The starting design is a nanobody directed at a DUF1428 domain-containing protein from Pseudomonadota. When the two are modelled together, the nanobody has no well-defined position on the target, so there is no initial interface to describe. All structures and binding effects here are computed, and none of these nanobodies has been made or assayed.

Target sequence: MSERTGLLRPCSCTTREEHCHYVDGFLLAVPKDRLDDYKQIAEAAAGLFMEWGATSYMEAVADDVPYGELTSFPRAVMAKDDEVVIFSYITYPSKAVRDAAQKKMMENERMKPMMEDMPFDGKRMIFGGFKAIVER

Starting nanobody: QVQLQESGGGLVQAGGSLRLSCAGSGRTEDLLEMAWFRQAPGKEREFVSSIRSFFGIKVYRDSVKGRFTIARDNAANAVYLQMNSLKPEDTAVYYCAAGEYQNLFDYWGQGTQVTVSS

Predicted starting complex, target first:
Amino acid sequence: MSERTGLLRPCSCTTREEHCHYVDGFLLAVPKDRLDDYKQIAEAAAGLFMEWGATSYMEAVADDVPYGELTSFPRAVMAKDDEVVIFSYITYPSKAVRDAAQKKMMENERMKPMMEDMPFDGKRMIFGGFKAIVER
Amino acid sequence: QVQLQESGGGLVQAGGSLRLSCAGSGRTEDLLEMAWFRQAPGKEREFVSSIRSFFGIKVYRDSVKGRFTIARDNAANAVYLQMNSLKPEDTAVYYCAAGEYQNLFDYWGQGTQVTVSS
């Protein structure tokens, strides 16, 4: 039975985490004229994280994202007029898999040249780890 | 608990280089970010550079970008700051800091003096 045709496997993380994904979430601002550079770095990183056990990898650029008056995605990362907001996530079958993948990324030699000139201001990037509570 | 110990400070001529080291001991596996700060006499302590466990993302104060390079050696539980093209304005006590959360530093070293003479 697939998740799309019948009973979905619920992600209820009240007592057990065996079926709950772990998620790294990211929000960052990328200069509009560096977006292609960012995409190349993200593509390379996606390949490695999937190899290391991630279940999905997503990079999304803001399209219909209002500035708002109090809070918003652009405000959260202090996006400048010449930047676009990127919303990204990586999912993993468990926190243990996520922690191991992060360690491999820290030790990885293949990405180091690309990481020397990151096409965004790391001071304004925010990220964190999340436990899935609903998943379909 | 985490303990941090800096080394590598000293006196250097303008245009010269120094490499600072920060050795961590204790429970270092939960650290999300390790950083260097500096404080000149009579001034507030200021951020210099950090490296995050996630992706190894490196962050630099604008005034040192291109001159300073931060690196982390997880096997040695250490972080380094390679400082090139030093200027008299870089004179300060340099502190190693670490934390379990982004931009929050609960652990601090004792500091190491860097003096750049003209």

Residues are numbered sequentially along each chain, not by an antibody convention. Each variant is built on, and compared with, the best design so far, called the incumbent.

## Variant 1: positions 52, 54 and 55

Isoleucine in place of Arg52, tryptophan in place of Phe54 and isoleucine in place of Phe55, all in the nanobody's CDR2, give a far better predicted binder. A defined complex emerges. Both isoleucines rest on Phe127, in a target strand. Trp54 lies against the target's Phe26, Phe49, Gln102 and Met105, and makes a main-chain hydrogen bond with the backbone of Met106. This largely nonpolar surface plausibly suits the new side chains, although their separate contributions cannot be read from this variant. It becomes the incumbent.

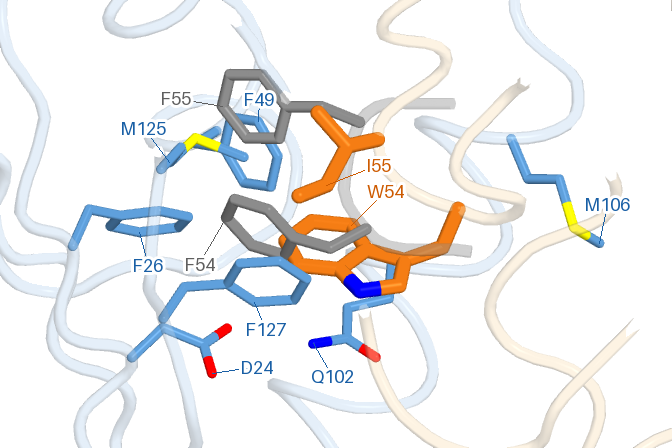
Tryptophan in place of Phe54 and isoleucine in place of Phe55, with old side chains gray, new ones orange, and target residues including Phe26, Phe49 and Phe127 blue. Here and below, any dashes link polar atoms that lie close in one sampled model; the text counts only contacts that most of the models share.

## Variant 2: positions 32, 53 and 58

With phenylalanine in place of Leu32, glutamate in place of Ser53 and serine in place of Lys58, the design ranks far lower and loses its defined placement. In the incumbent, Leu32 of CDR1 touches target Phe127, Ser53 grazes target Met106, and Lys58 forms a salt bridge with target Glu116. Losing that charge pair may matter, but so may either accompanying mutation.

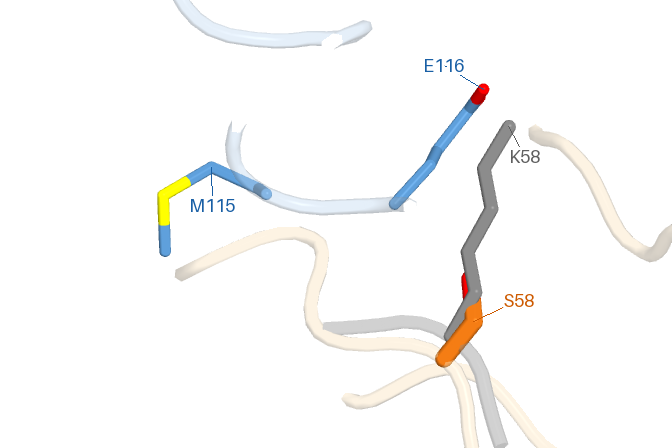
Serine in place of Lys58, shown with target Met115 and Glu116.

## Variant 3: position 57

Phenylalanine in place of Ile57, in CDR2, is expected to reduce affinity. Isoleucine nestles among the target's Met115, Phe120 and Met125. The ring keeps Phe120 but exchanges those methionines for Met118, Asp121 and Gly122, suggesting that it is the wrong shape for the space isoleucine fills.

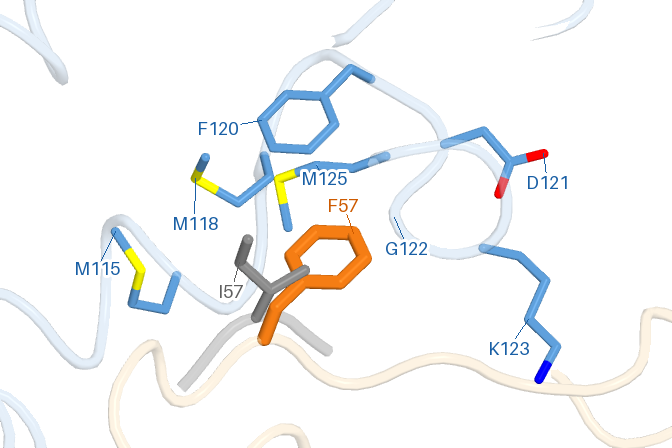
Phenylalanine in place of Ile57, with target Met115, Met118, Phe120 and Met125.

## Variant 4: position 55

Threonine in place of Ile55 makes a far poorer predicted binder. Isoleucine covers target Phe127, whereas the variant has no reliable binding orientation. Threonine is both shorter and more polar, and either property could weaken packing against an aromatic ring.

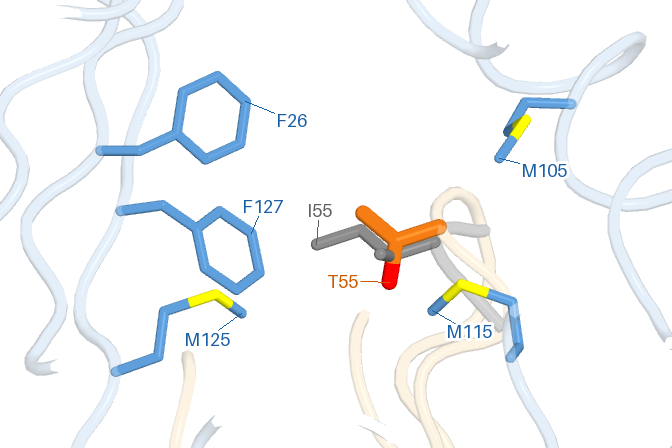
Threonine in place of Ile55, with target Phe26, Met125 and Phe127.

## Variant 5: position 102

Glycine in place of the nanobody's Gln102 ranks far lower. This CDR3 glutamine hydrogen-bonds to the target backbone at Gly122 and Met125 and leans on Phe127. Glycine has no side chain to do either job, which probably explains why the complex becomes ill-defined.

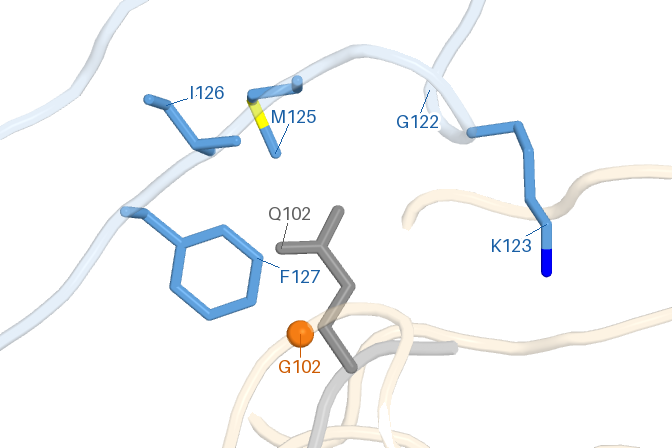
Glycine in place of nanobody Gln102, with target Gly122, Met125 and Phe127.

## Variant 6: position 57

Valine in place of Ile57 yields a poorer predicted binder. One carbon smaller, it still reaches target Phe120 but no longer meets Met115 or Met125. Both the larger and the smaller replacement lose these methionines, so isoleucine's advantage seems to lie in its fit.

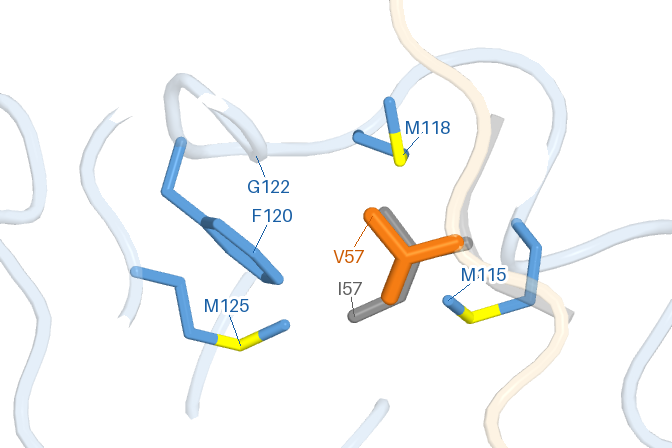
Valine in place of Ile57, with target Met115, Phe120 and Met125.

## Variant 7: position 55

Valine in place of Ile55 is expected to reduce affinity sharply. The incumbent's arrangement over target Phe127 gives way to an uncertain one. Valine resembles threonine in shape but is nonpolar, so their shared result points to insufficient size more than to polarity.

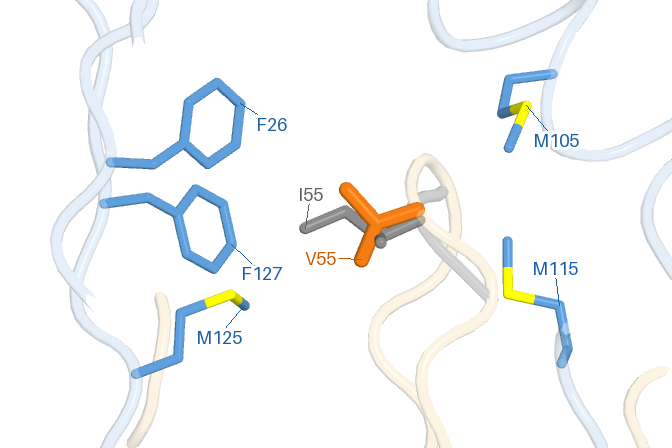
Valine in place of Ile55, with target Phe26, Met125 and Phe127.

## Variant 8: positions 53, 54 and 56

Combining glycine in place of Ser53, tyrosine in place of Trp54 and arginine in place of Gly56 gives a design that ranks far lower and cannot be placed reliably. Ser53 and Gly56 only brush target Met106 and Met115, respectively, while Trp54 packs extensively. Removing the indole is a likely cause, though moving a glycine can also reshape a loop.

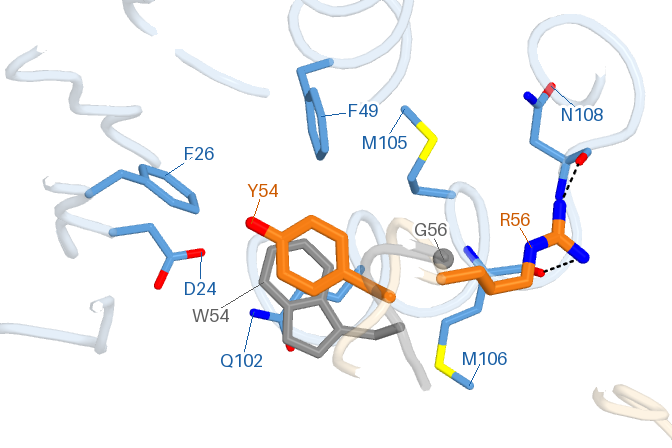
Tyrosine in place of Trp54 and arginine in place of Gly56, with target Phe26, Phe49, Met105 and Met106.

## Variant 9: positions 54 and 59

Tyrosine in place of Trp54, together with aspartate in place of Val59, produces a far poorer predicted binder with no settled interface. Besides removing the indole from target Phe26 and Phe49, this puts a charge where valine lies against target Gly122 and Lys123. The nearby lysine evidently does not rescue the combination, but the two effects cannot be separated.

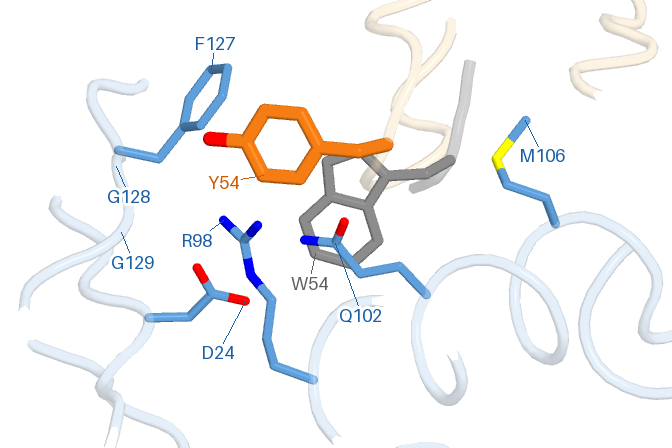
Tyrosine in place of Trp54, with target Asp24, Gln102, Met106 and Phe127.

## Variant 10: positions 53 and 102

Phenylalanine in place of Ser53 and leucine in place of the nanobody's Gln102 are expected to reduce affinity greatly. No clear complex remains. Leucine cannot reproduce glutamine's hydrogen bonds to target Gly122 and Met125, consistent with the glycine result, although added bulk near target Met106 may contribute.

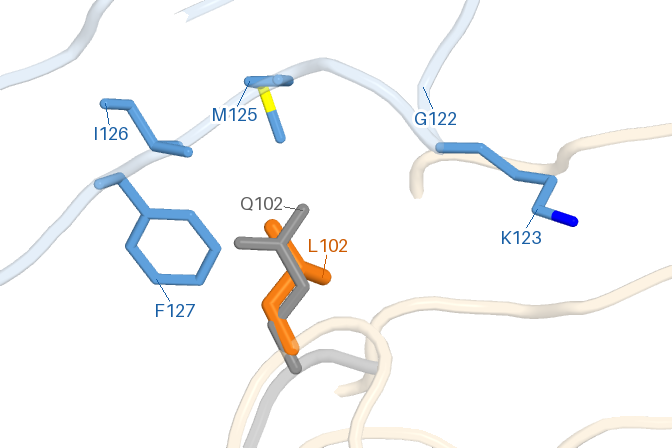
Leucine in place of nanobody Gln102, with target Gly122, Met125 and Phe127.

## Variant 11: positions 54 and 102

The nanobody with phenylalanine in place of Trp54 and serine in place of Gln102 ranks far lower, and its position becomes uncertain. Phenylalanine offers less surface to target Phe26 and Phe49, and serine, though polar, is probably too short to reach the target backbone. Either change might suffice.

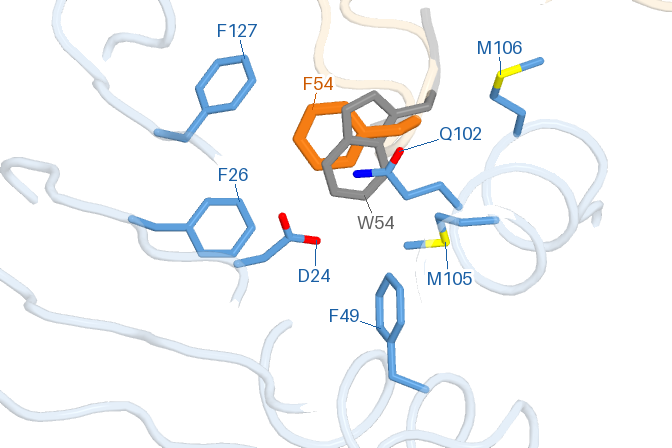
Phenylalanine in place of Trp54, with target Phe26, Phe49 and Met105.

## Variant 12: position 54

On its own, phenylalanine in place of Trp54 gives a far poorer predicted binder. This reversal isolates one mutation from the first variant: Ile52 and Ile55 do not sustain a defined complex without the tryptophan. Its fused rings presumably span the space from target Phe26 to the helical Phe49, Gln102 and Met105 better than a single ring can.

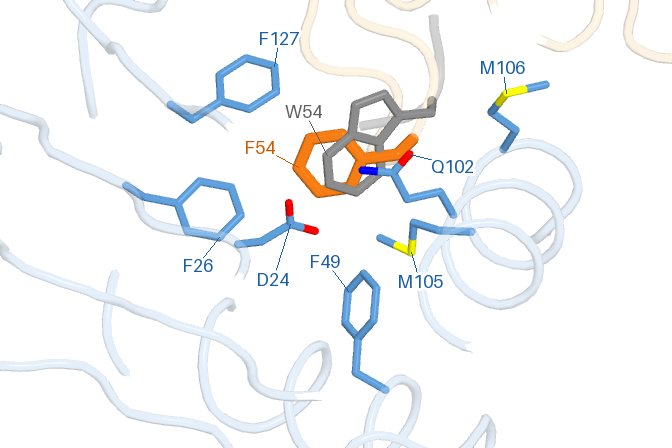
Phenylalanine in place of Trp54, with target Phe26, Phe49, Gln102 and Met106.

## Variant 13: position 53

Methionine in place of Ser53 leaves the ranking essentially unchanged. It packs against target Met106, which serine only skims, and nanobody Arg72 gains a hydrogen bond to that residue's backbone. However, Ile55 and Lys58 lose their packing on target Phe127 and Glu116, and nanobody Asn103 loses its hydrogen bond to the backbone of target Lys123. Gains and losses appear to cancel, and the first variant remains the incumbent.

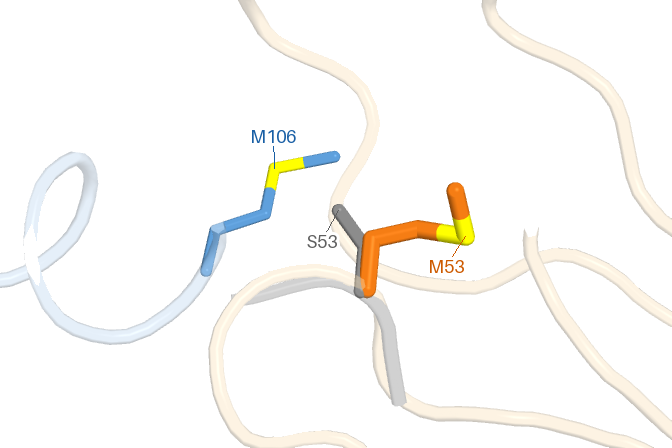
Methionine in place of Ser53, with target Met106.

## Variant 14: positions 55 and 104

Histidine in place of Ile55 and serine in place of Leu104 are together expected to enhance affinity. His55 retains target Phe127 and also reaches Met125, fitting the idea that this position needs size and tolerates polarity. Nanobody Ser53 now meets Phe127 too, while framework Phe47 parts from target Lys123. Position 104, in CDR3, makes no consistent target contact before or after, so histidine is the likelier contributor, but an indirect effect of serine cannot be excluded. Both mutations pass into the new incumbent.

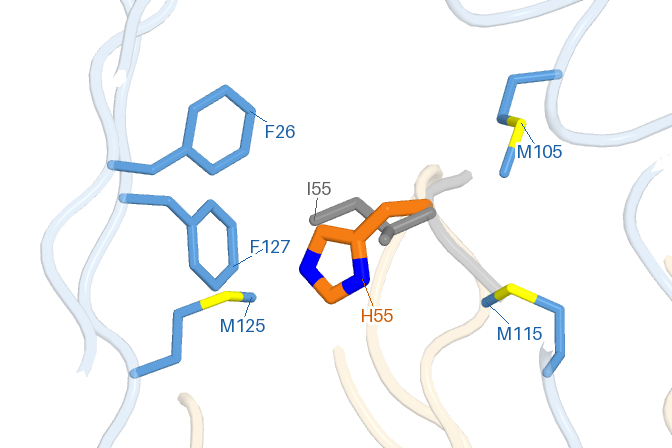
Histidine in place of Ile55, with target Phe26, Met125 and Phe127.

## Variant 15: position 56

Asparagine in place of Gly56 ranks far lower. Glycine scarcely meets target Met115, whereas asparagine hydrogen-bonds to the backbone of target Met106. Trp54 also regains a backbone hydrogen bond with Met106, and nanobody Gln102 regains contact with target Phe127. These gains do not explain the result; perhaps the loop needs a conformation that glycine adopts more easily.

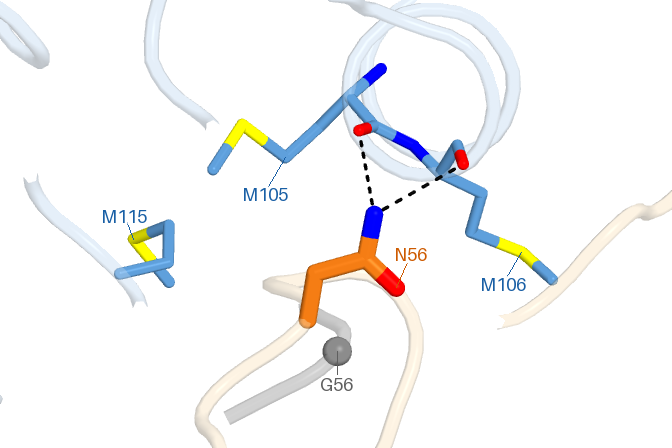
Asparagine in place of Gly56, with target Met105, Met106 and Met115.

## Variant 16: position 50

Glutamate in place of Ser50 makes a better predicted binder. Serine, at the start of CDR2, has no lasting contact with the target, but the longer, negatively charged glutamate lies along target Lys123 and forms a salt bridge with it. Nanobody Phe47 returns to that lysine, and Ile57 adds target Met118. Charge pairing probably drives the gain, and this variant becomes the incumbent.

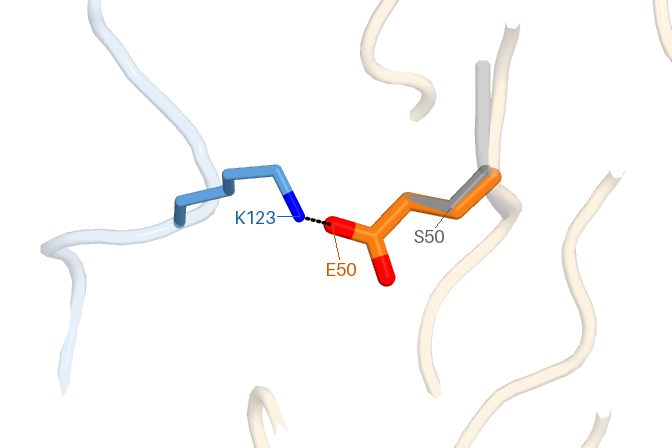
Glutamate in place of Ser50, with target Lys123.

## Variant 17: positions 54, 57 and 58

Glutamine in place of Trp54, methionine in place of Ile57 and arginine in place of Lys58 are expected to reduce affinity severely, leaving no dependable model of the complex. The mutations alter the indole's packing, the fit around target Phe120 and the salt bridge partner of target Glu116. Arginine preserves the charge, and earlier results make losing tryptophan the leading suspect, though it is not isolated here.

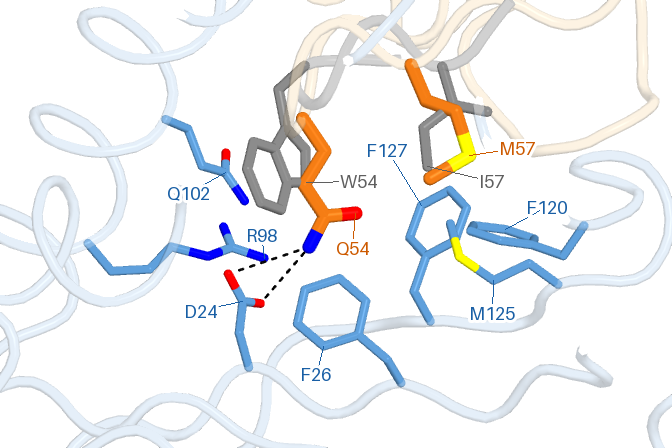
Glutamine in place of Trp54 and methionine in place of Ile57, with target Phe26, Phe120, Met125 and Phe127.

## Variant 18: position 53

With tyrosine in place of Ser53, the design ranks lower. Serine sits against target Phe127, while tyrosine makes only glancing contact with Met106. Trp54 gives up packing on the target's Phe49, Gln102 and Met105 for Asp24 and Phe127, and its backbone hydrogen-bonds to target Gln102. The bulky tyrosine appears to dislodge its neighbor, and the incumbent stands.

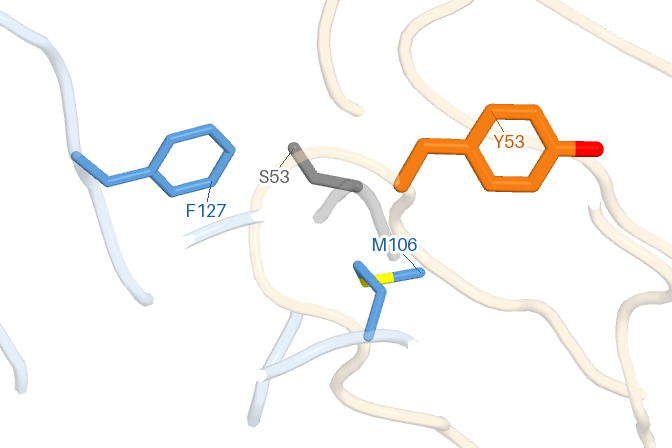
Tyrosine in place of Ser53, with target Met106 and Phe127.

## The resulting design

Variant 16 is the best overall, carrying Glu50, Ile52, Trp54, His55 and Ser104. It ranks far higher than the starting design, and its interface is predicted with moderate confidence.

Final nanobody: QVQLQESGGGLVQAGGSLRLSCAGSGRTEDLLEMAWFRQAPGKEREFVSEIISWHGIKVYRDSVKGRFTIARDNAANAVYLQMNSLKPEDTAVYYCAAGEYQNSFDYWGQGTQVTVSS

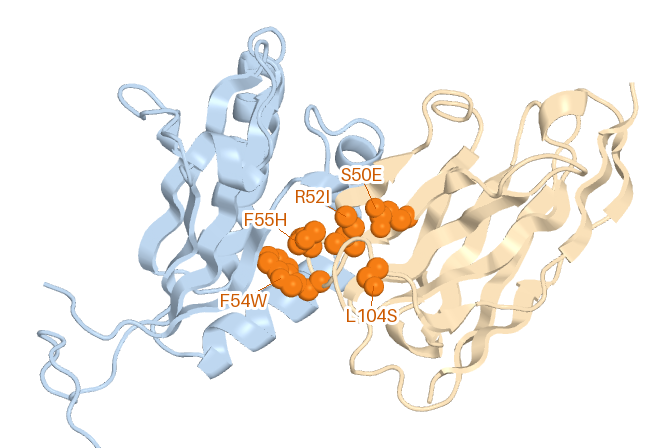
The whole final complex, with the target pale blue, the nanobody pale orange, and side chains that differ from the start as orange spheres.

## What this target wants

The predictions favor a binder whose CDR2 covers the target's phenylalanines and methionines. That means tryptophan at 54 against target Phe26, Phe49 and Met105, isoleucine at 57 among target Met115, Phe120 and Met125, and histidine or isoleucine at 55 over target Phe127, which the binder's Leu32 and Ile52 also touch.

Around this core they favor complementary polar groups. The binder's Glu50 pairs with target Lys123, and its Lys58 with target Glu116. In CDR3, the amides of Gln102 and Asn103 hydrogen-bond to the target backbone around Lys123.

They disfavor a single ring at binder position 54, short side chains at 55, valine or phenylalanine at 57, and loss of the glutamine at 102. Glycine is best kept at 56, and tyrosine avoided at 53, where a large ring seems able to disturb the tryptophan beside it.